A protein surface that mixes small polar side chains with a few greasy ones poses an awkward chemical problem. A binder has to cover the hydrocarbon while paying back, with hydrogen bonds or salt bridges, each polar group it takes away from water. The target here, a KTSC domain-containing protein from a Lentisphaerota bacterium, presented such a surface. Leucine, valine and tyrosine side chains lay among serine-rich loops, with an aspartate and a lysine close by.

The target sequence was: MHPVESSLIAKAGYDAETQTLAIQLVNSSDVYNYQGVPQDIYDGFLAAESKGSYYVSTIKAKYPALKSE

The 92-residue starting minibinder was: SRREEEMQRLIEAAKRDARRIFDKYAKDGKISPDMAARLFKAILRRNGVDLSDSERRYINAIFDDMEPGGKDVDFIAFAAILELFIEARFNS

Structure prediction before any mutation:
Amino acid sequence: MHPVESSLIAKAGYDAETQTLAIQLVNSSDVYNYQGVPQDIYDGFLAAESKGSYYVSTIKAKYPALKSE
Amino acid sequence: SRREEEMQRLIEAAKRDARRIFDKYAKDGKISPDMAARLFKAILRRNGVDLSDSERRYINAIFDDMEPGGKDVDFIAFAAILELFIEARFNS
């Protein structure tokens, strides 16, 4: 996982083979592992002007998450 | 688990308050970032969540980030952030 510029999101990581997008929030040690995330959705996240806004509206709203610590 | 059930009950209660309060202040389905931060904190306090100064600053910063994207806050984003905040609280 790598840091991102966001007040909401501390780190993100993507595995194209498993289509898993990992998100760690600024205020938590938990990692949300979003399942079935296509590459083009992740590309949109990287390009978004507000990564927090994109995350809540596009990723969290559409893809199921598994949580890990 | 009981902890997870308590978390889900809090999330659902906060979301019910959020729907009612958000709709009261929304203009074309959206509220300003400043209003979002204020309502967010008020809803949490109503549901028994005491906020530290650092948590209040964090909430303000989240909604300020929404503004640089050029957009007021819609209910989907407001409710999603509320859910995430409560989940993080139960795991800290």

Every structure and effect described here was computed by a predictive model, not measured.

The binder met the target mainly through two helices. On its third helix, Tyr58 lay against the target's Val26 and Asn27, Ile62 against Leu8 and Met66 against Ser53, while Ala61 and Asp65 hydrogen-bonded to the target's Ser7. On its fourth, Ala80 and Leu84 made packing contacts, and Glu83 and Glu87 reached the target's Lys60 and Tyr32. Each mutant was made from and compared with the best design so far, called the reference. Substitutions always refer to the binder.

The first mutant combined Tyr58 to Ser, Leu84 to Phe and Ala88 to His, and it underperformed badly in silico. Leu84 had nestled among the target's Leu25, Tyr32, Tyr55 and Lys60, where a rigid phenyl ring might not fit. Serine was probably too small to cover the target's Val26 and Asn27 as Tyr58 had. The model found no reliable binding arrangement, so neither explanation could be checked.

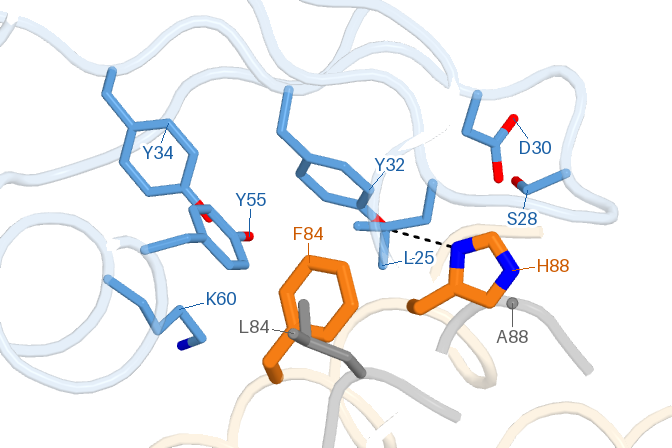
Leu84 to Phe and Ala88 to His near the target's Leu25, Tyr32, Tyr55 and Lys60, with old side chains gray, new ones orange and target residues blue. Only one of the repeated predictions is pictured each time, with dashes for its possible hydrogen bonds; a bond that most other predictions lack is treated as absent in the text.

With Gly69 to Ala and Asn91 to Ser, the predicted effect was positive. Ser91 kept the hydrogen bond that asparagine had made to the target's Asp30, and Ala69, like glycine, only grazed the target's Glu49 and Ser50. Elsewhere, the binder's Ile81 came to rest against the target's Val56. Alanine favors a helix more than glycine does and may have steadied the third helix, though the contacts did not show which substitution mattered. Both were carried into the new reference.

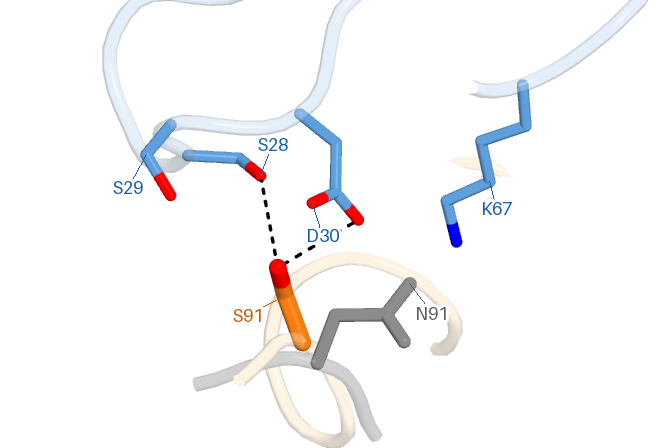
Asn91 to Ser beside the target's Ser28, Ser29, Asp30 and Lys67.

Ala61 to Asp with Asp65 to His had a strongly negative predicted effect. Both third-helix positions faced the target's Ser7. Asp65 had bonded to that serine's side chain and backbone, as a carboxylate with two acceptor oxygens can, whereas His65 kept its packing but only a backbone hydrogen bond. Position 61 lost its own backbone bond, and the binder's Ile62 lost a contact with the same serine. The cost plausibly came from unpicking this small network.

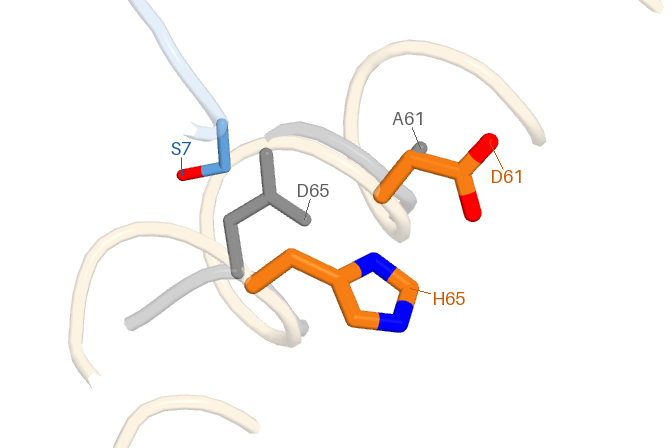
Asp65 to His and Ala61 to Asp around the target's Ser7, with the old binder laid onto the new pose.

A mutant carrying Ile76 to Leu, Ala77 to Asn and Ala80 to Met, all on the fourth helix, underperformed in silico. Asn77 gained packing against the target's Val56, and Met80 touched the target's Val56 and Lys60 just as alanine had. However, Leu76 lost a faint contact with the target's Ala61, and the binder's Ile62 slipped off the target's Ser7. The added bulk may have shifted the binder slightly.

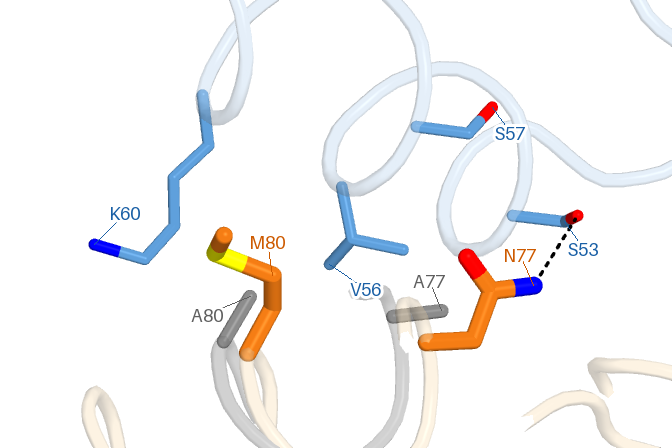
Ala80 to Met and Ala77 to Asn facing the target's Ser53, Val56, Ser57 and Lys60.

Next came Asp65 to Asn, Glu83 to Lys and Ser92 to Ala, and the mutant underperformed by a wide margin in silico. No trustworthy complex emerged. Glu83 had formed a salt bridge with the target's Lys60, so lysine would replace attraction with repulsion. Asn65 also exchanged an acceptor for a donor beside the target's Ser7, and Ala92 lacked the hydroxyl that had bonded to the target's Glu69. The charge reversal was an obvious suspect, but it was not tested alone.

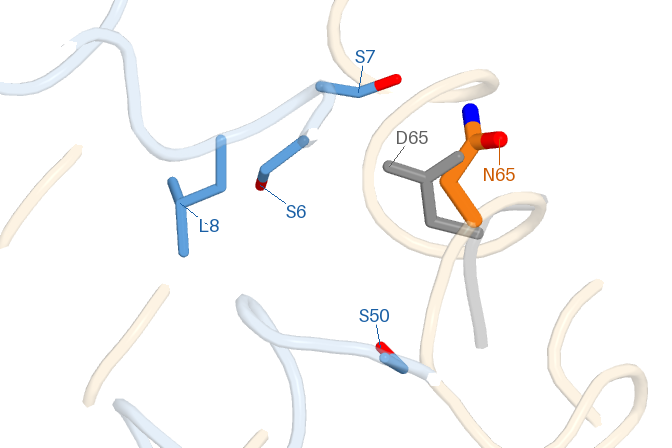
Asp65 to Asn near the target's Ser6, Ser7, Leu8 and Ser50, with the mutant laid onto the earlier design's pose.

For Ala61 to Gly, Glu87 to Ile and Ala88 to Ile, the predicted effect was large and negative. Ile88 reached the target's Leu25, but Ile87 could not replace glutamate's hydrogen bond to the hydroxyl of the target's Tyr32. The binder's Leu84 also left that tyrosine, its Tyr58 left the target's Asn27, and Gly61 hardly touched the target's Ser7. One new hydrophobic contact apparently could not pay for these losses.

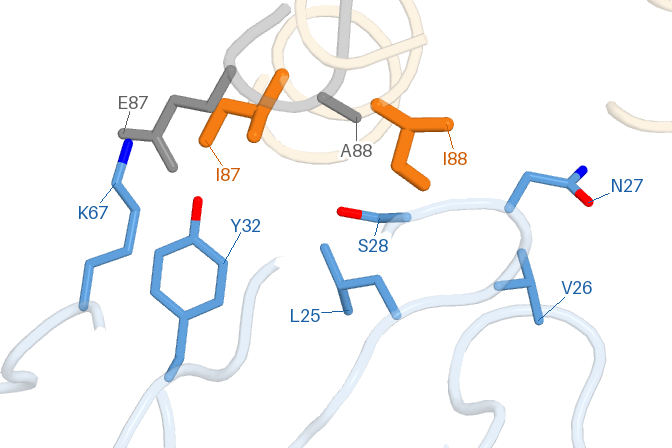
Ala88 to Ile and Glu87 to Ile near the target's Leu25, Asn27, Ser28 and Tyr32.

Changing Pro68 to Ala and Ala69 to Arg gave a mutant that greatly underperformed in silico. Its placement on the target was uncertain. The original residues, at the end of the third helix, had only brushed the target's loop at Glu49 and Ser50, so lost contacts explained little. Arginine might seem a natural partner for that glutamate, but nothing showed such a pair forming.

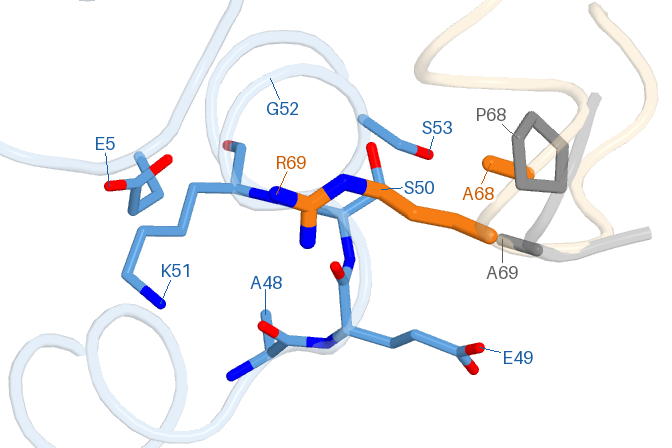
Ala69 to Arg and Pro68 to Ala near the target's Glu49, Ser50 and Ser53, with the mutant laid onto the earlier design's pose.

Ala69 to Arg appeared again, now with Ala61 to His and Ser92 to Lys, and the predicted effect was negative. Neither Arg69 nor Lys92 found a lasting partner, and His61 lost the backbone bond to the target's Ser7. Hydrogen bonds appeared elsewhere, to the target's Ser50, Ser53 and Lys67, but the binder's Ile62 came away from the target's Ser7 and Leu8, and its Ile81 from Val56. Exposed hydrogen bonds compete with water and were probably a poor exchange for that packing.

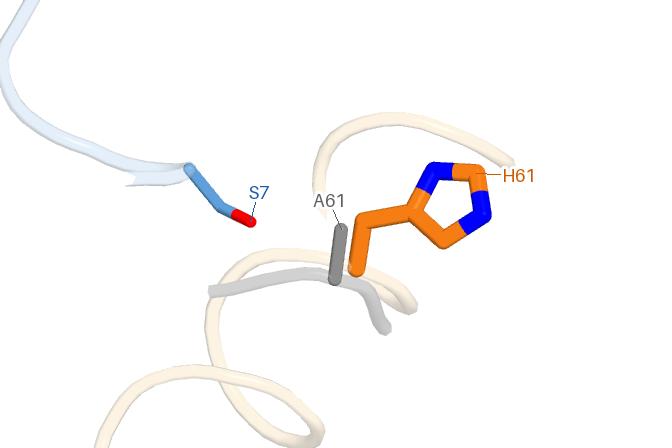
Ala61 to His beside the target's Ser7.

The combination of Met66 to Thr, Ile81 to Leu and Glu87 to Phe underperformed severely in silico. The complex was too uncertain to read, but each substitution altered an existing contact. Threonine had less reach than methionine toward the target's Ser53, leucine presented a different shape to the target's Val56, and phenylalanine could not hydrogen-bond to the target's Tyr32.

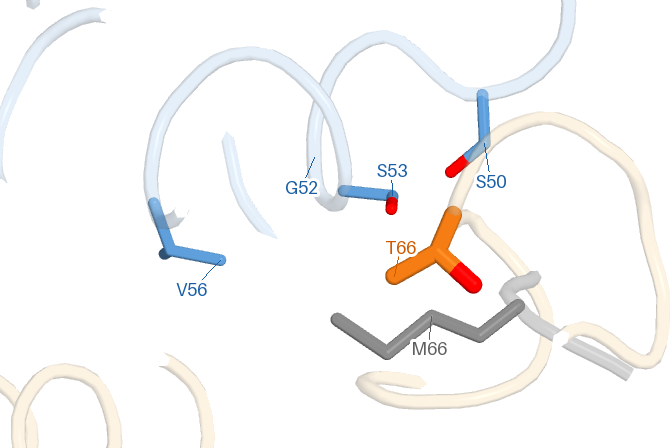
Met66 to Thr near the target's Ser50, Gly52, Ser53 and Val56, with the mutant laid onto the earlier design's pose.

When Ile62 to Trp was joined by Ala80 to Met and Ser92 to Asp, the predicted effect was sharply negative. Again the binder had no dependable position. Met80 had been accommodated in an earlier complex, which cast more suspicion on the other two. Tryptophan may have been too large for the space isoleucine filled against the target's Ser7 and Leu8, and Asp92 brought a like charge toward the target's Glu69.

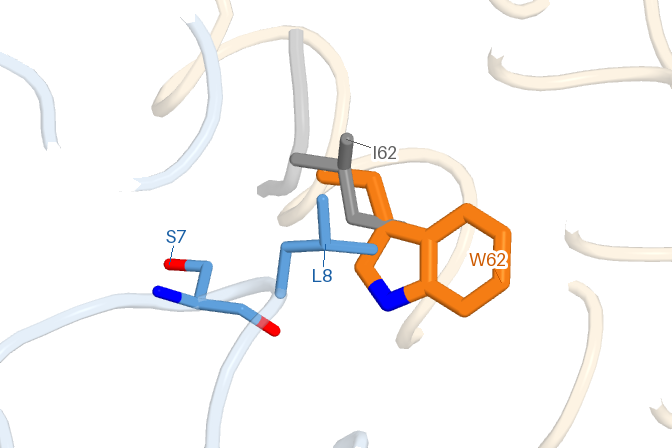
Ile62 to Trp beside the target's Ser7 and Leu8.

A mutant with Ile81 to Val, Ala88 to Asp and Ser92 to Met markedly underperformed in silico. Valine, one carbon shorter, scarcely reached the target's Val56, and Met92 lost the bond to the target's Glu69. Asp88 gained a hydrogen bond to the target's Ser28 but sat close to the target's Asp30, where repulsion probably offset the gain. Despite some new contacts elsewhere, the binder also lost its hold on the target's Asn27 and one bond to Ser7.

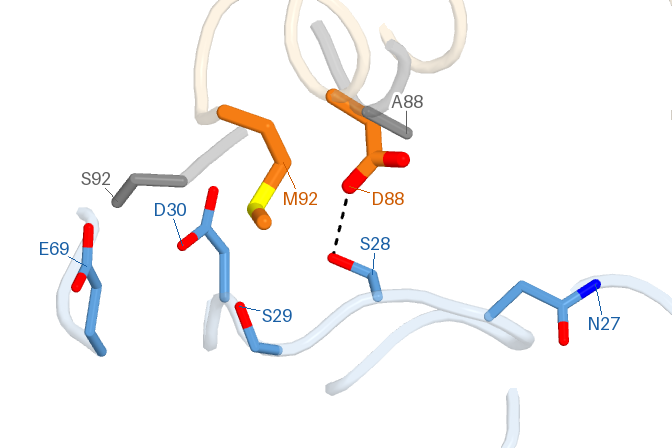
Ala88 to Asp and Ser92 to Met near the target's Ser28, Asp30 and Glu69.

Glu83 to Asp, Glu87 to Asp and Ala88 to Pro together had a heavily negative predicted effect. No credible complex was obtained. Aspartate keeps the charge of glutamate with one methylene less, perhaps too little reach for the target's Lys60 and Tyr32. Proline, lacking a backbone amide hydrogen, could also have disrupted the fourth helix, so side-chain length could not be singled out.

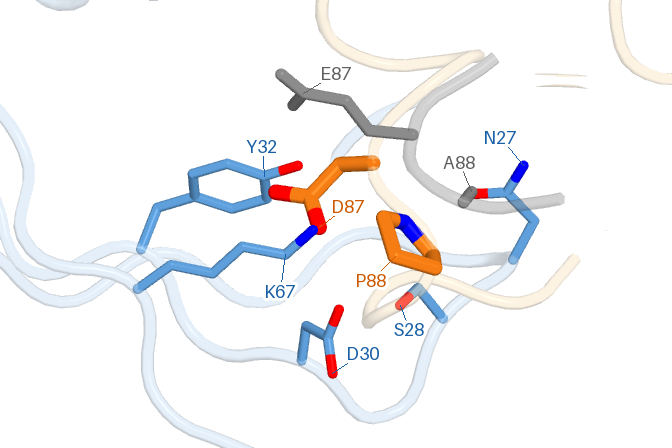
Glu87 to Asp and Ala88 to Pro near the target's Ser28, Asp30 and Tyr32, with the mutant laid onto the earlier design's pose.

With Ile62 to Asn, Met66 to Tyr and Ala80 to Val, the mutant underperformed drastically in silico. The model could not place it with confidence. Asparagine would set a polar amide against the target's Leu8, where hydrocarbon had been. Tyrosine added bulk near the target's Ser53, and valine put a branched, weaker helix former beside the target's Val56 and Lys60. Any of these could have contributed.

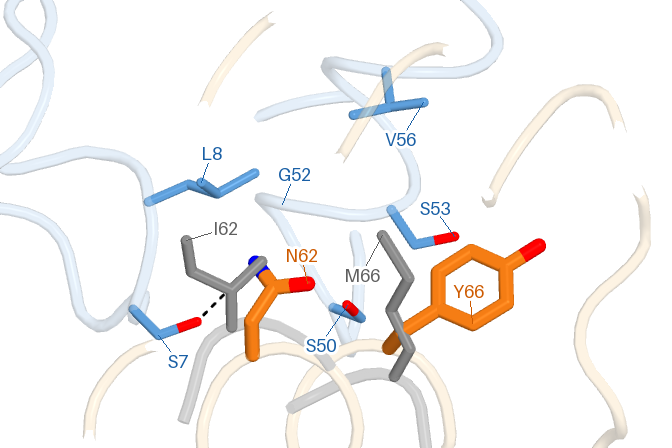
Met66 to Tyr and Ile62 to Asn near the target's Ser7, Leu8, Ser53 and Val56.

The mutant bearing Met66 to Phe, Pro68 to Tyr and Ala80 to Asn outperformed the reference in silico. Asn80 kept alanine's packing against the target's Val56 and Lys60 and added a hydrogen bond to the backbone of Val56. A short amide can donate to an exposed carbonyl without adding much bulk. Phe66 took over the contact with the target's Ser53, while Tyr68 made no persistent contact. The new bond was the most visible gain, although credit belonged to the set, and all three entered the reference.

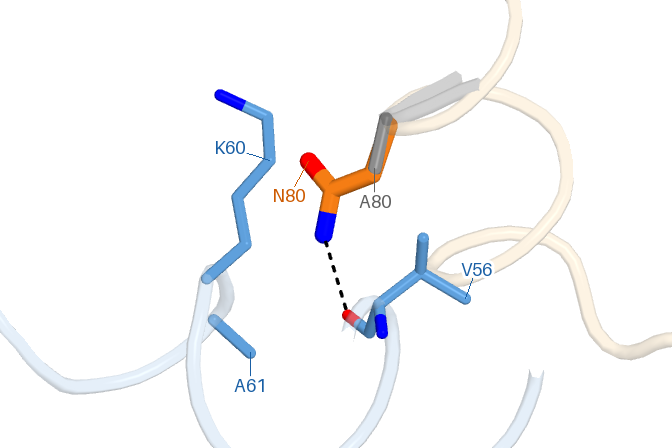
Ala80 to Asn beside the target's Val56, Lys60 and Ala61.

Pairing Ala61 to Leu with Lys71 to Arg produced a negative predicted effect. Leu61 retained the backbone bond to the target's Ser7. In the loop between the two helices, Arg71 hydrogen-bonded to the target's Ser53, against which lysine had packed. These modest changes did not explain the decline.

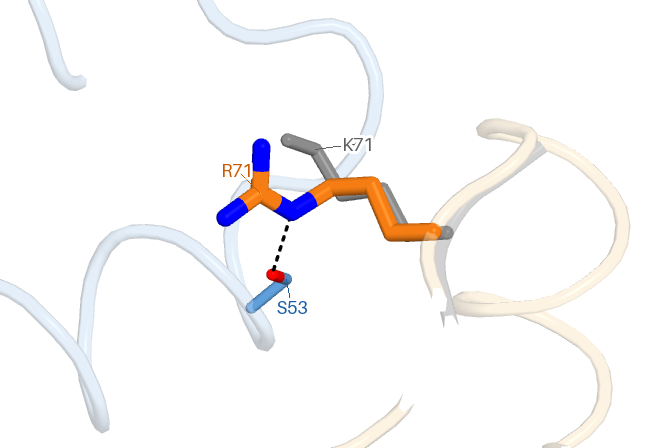
Lys71 to Arg beside the target's Ser53.

For Phe66 to Arg with Asn80 to Gln, the predicted effect was strongly negative. Arg66 lost the contact with the target's Ser53. Gln80 kept its packing and reached the target's Ala61, but bonded to the target's Lys60 in place of the Val56 backbone. The binder's Ile81 and Ile62 also left the target's Val56 and Ser7, respectively. New polar contacts elsewhere did not compensate, suggesting that nonpolar cover at 66, the shorter amide at 80, or both had mattered.

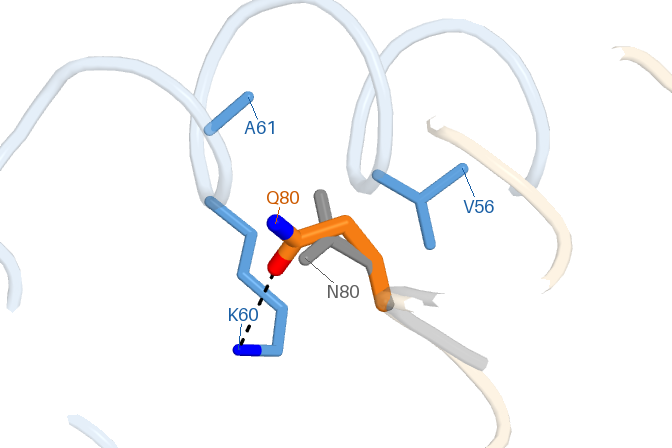
Asn80 to Gln beside the target's Val56, Lys60 and Ala61.

Tyr58 to Phe and Lys71 to Asp left performance in silico essentially unchanged. Phe58 gave up the hydrogen bond to the target's Asn27 but still lay against it and Val26, suggesting that the ring mattered more than the hydroxyl. Asp71 hydrogen-bonded to the target's Ser53, a neutral partner able to accept either charge. Neither substitution was kept.

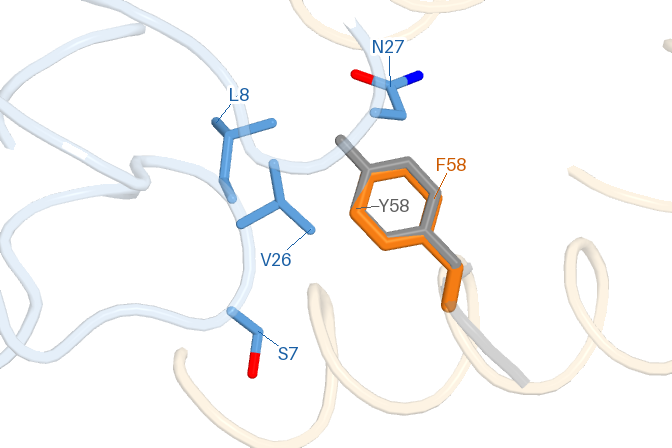
Tyr58 to Phe near the target's Ser7, Leu8, Val26 and Asn27.

Combining Tyr58 to Phe with Ile62 to Val had a roughly neutral predicted effect. Val62 still packed against the target's Ser7 and Leu8, and Phe58 now touched that leucine too, perhaps making up for the missing carbon. The reference stayed as it was.

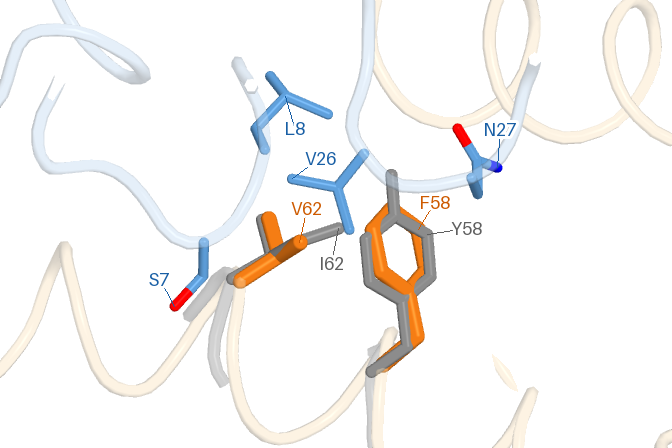
Tyr58 to Phe and Ile62 to Val near the target's Ser7, Leu8, Val26 and Asn27.

A mutant with Asp53 to Arg, Ile62 to Val and Lys71 to Asp performed about level with the reference in silico and was not adopted. The binder's position 53 made no stable target contact with either charge. Val62 again covered the target's Ser7 and Leu8, this time with Tyr58 in place, and Asp71 again bonded to the target's Ser53.

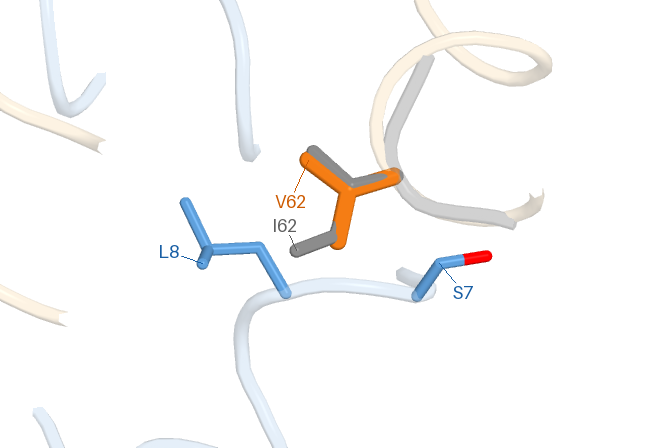
Ile62 to Val beside the target's Ser7 and Leu8.

The best design overall therefore carried Met66 to Phe, Pro68 to Tyr, Gly69 to Ala, Ala80 to Asn and Asn91 to Ser. It far outperformed the starting design in silico, and its interface was predicted with confidence.

Its sequence was: SRREEEMQRLIEAAKRDARRIFDKYAKDGKISPDMAARLFKAILRRNGVDLSDSERRYINAIFDDFEYAGKDVDFIAFANILELFIEARFSS

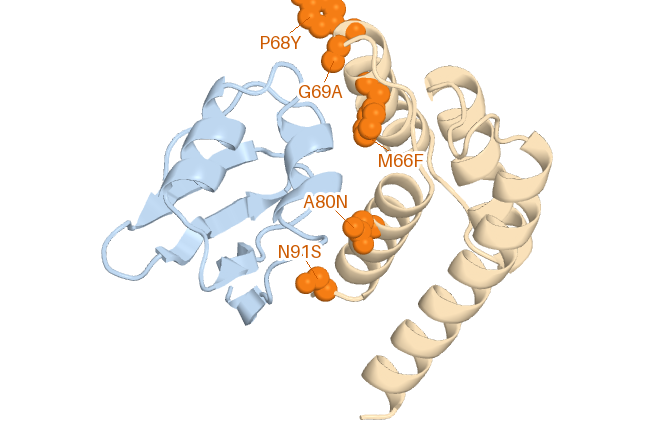
The whole final complex, with the target pale blue, the binder pale orange and the side chains that differ from the start as orange spheres.

The predictions favored close nonpolar packing held in register by a few polar contacts, although grouped substitutions left most individual preferences as inferences. On the binder's third helix, that meant an aromatic ring at 58 over the target's Val26 and Asn27, isoleucine or valine at 62 against Leu8, and phenylalanine or methionine at 66 against Ser53. Ala61 and Asp65 suited the target's Ser7, and alanine suited position 69. On the fourth helix, the predictions favored Asn80 and Ile81 at the target's Val56, and Leu84 among its Leu25, Tyr32, Tyr55 and Lys60. They also favored glutamates at 83 and 87 for the target's Lys60 and Tyr32, with serine at 91 for its Asp30. Binder positions 53 and 71 tolerated either charge.

The changes to avoid, on the same computed evidence, were bulky or polar residues at 62, arginine at 66 or 69, replacement of the small alanines at 61 and 88, and like charges facing the target's Lys60 or Asp30. Extra hydrogen bonds did not rescue mutants that gave up packing on the target's Leu8 or Val56.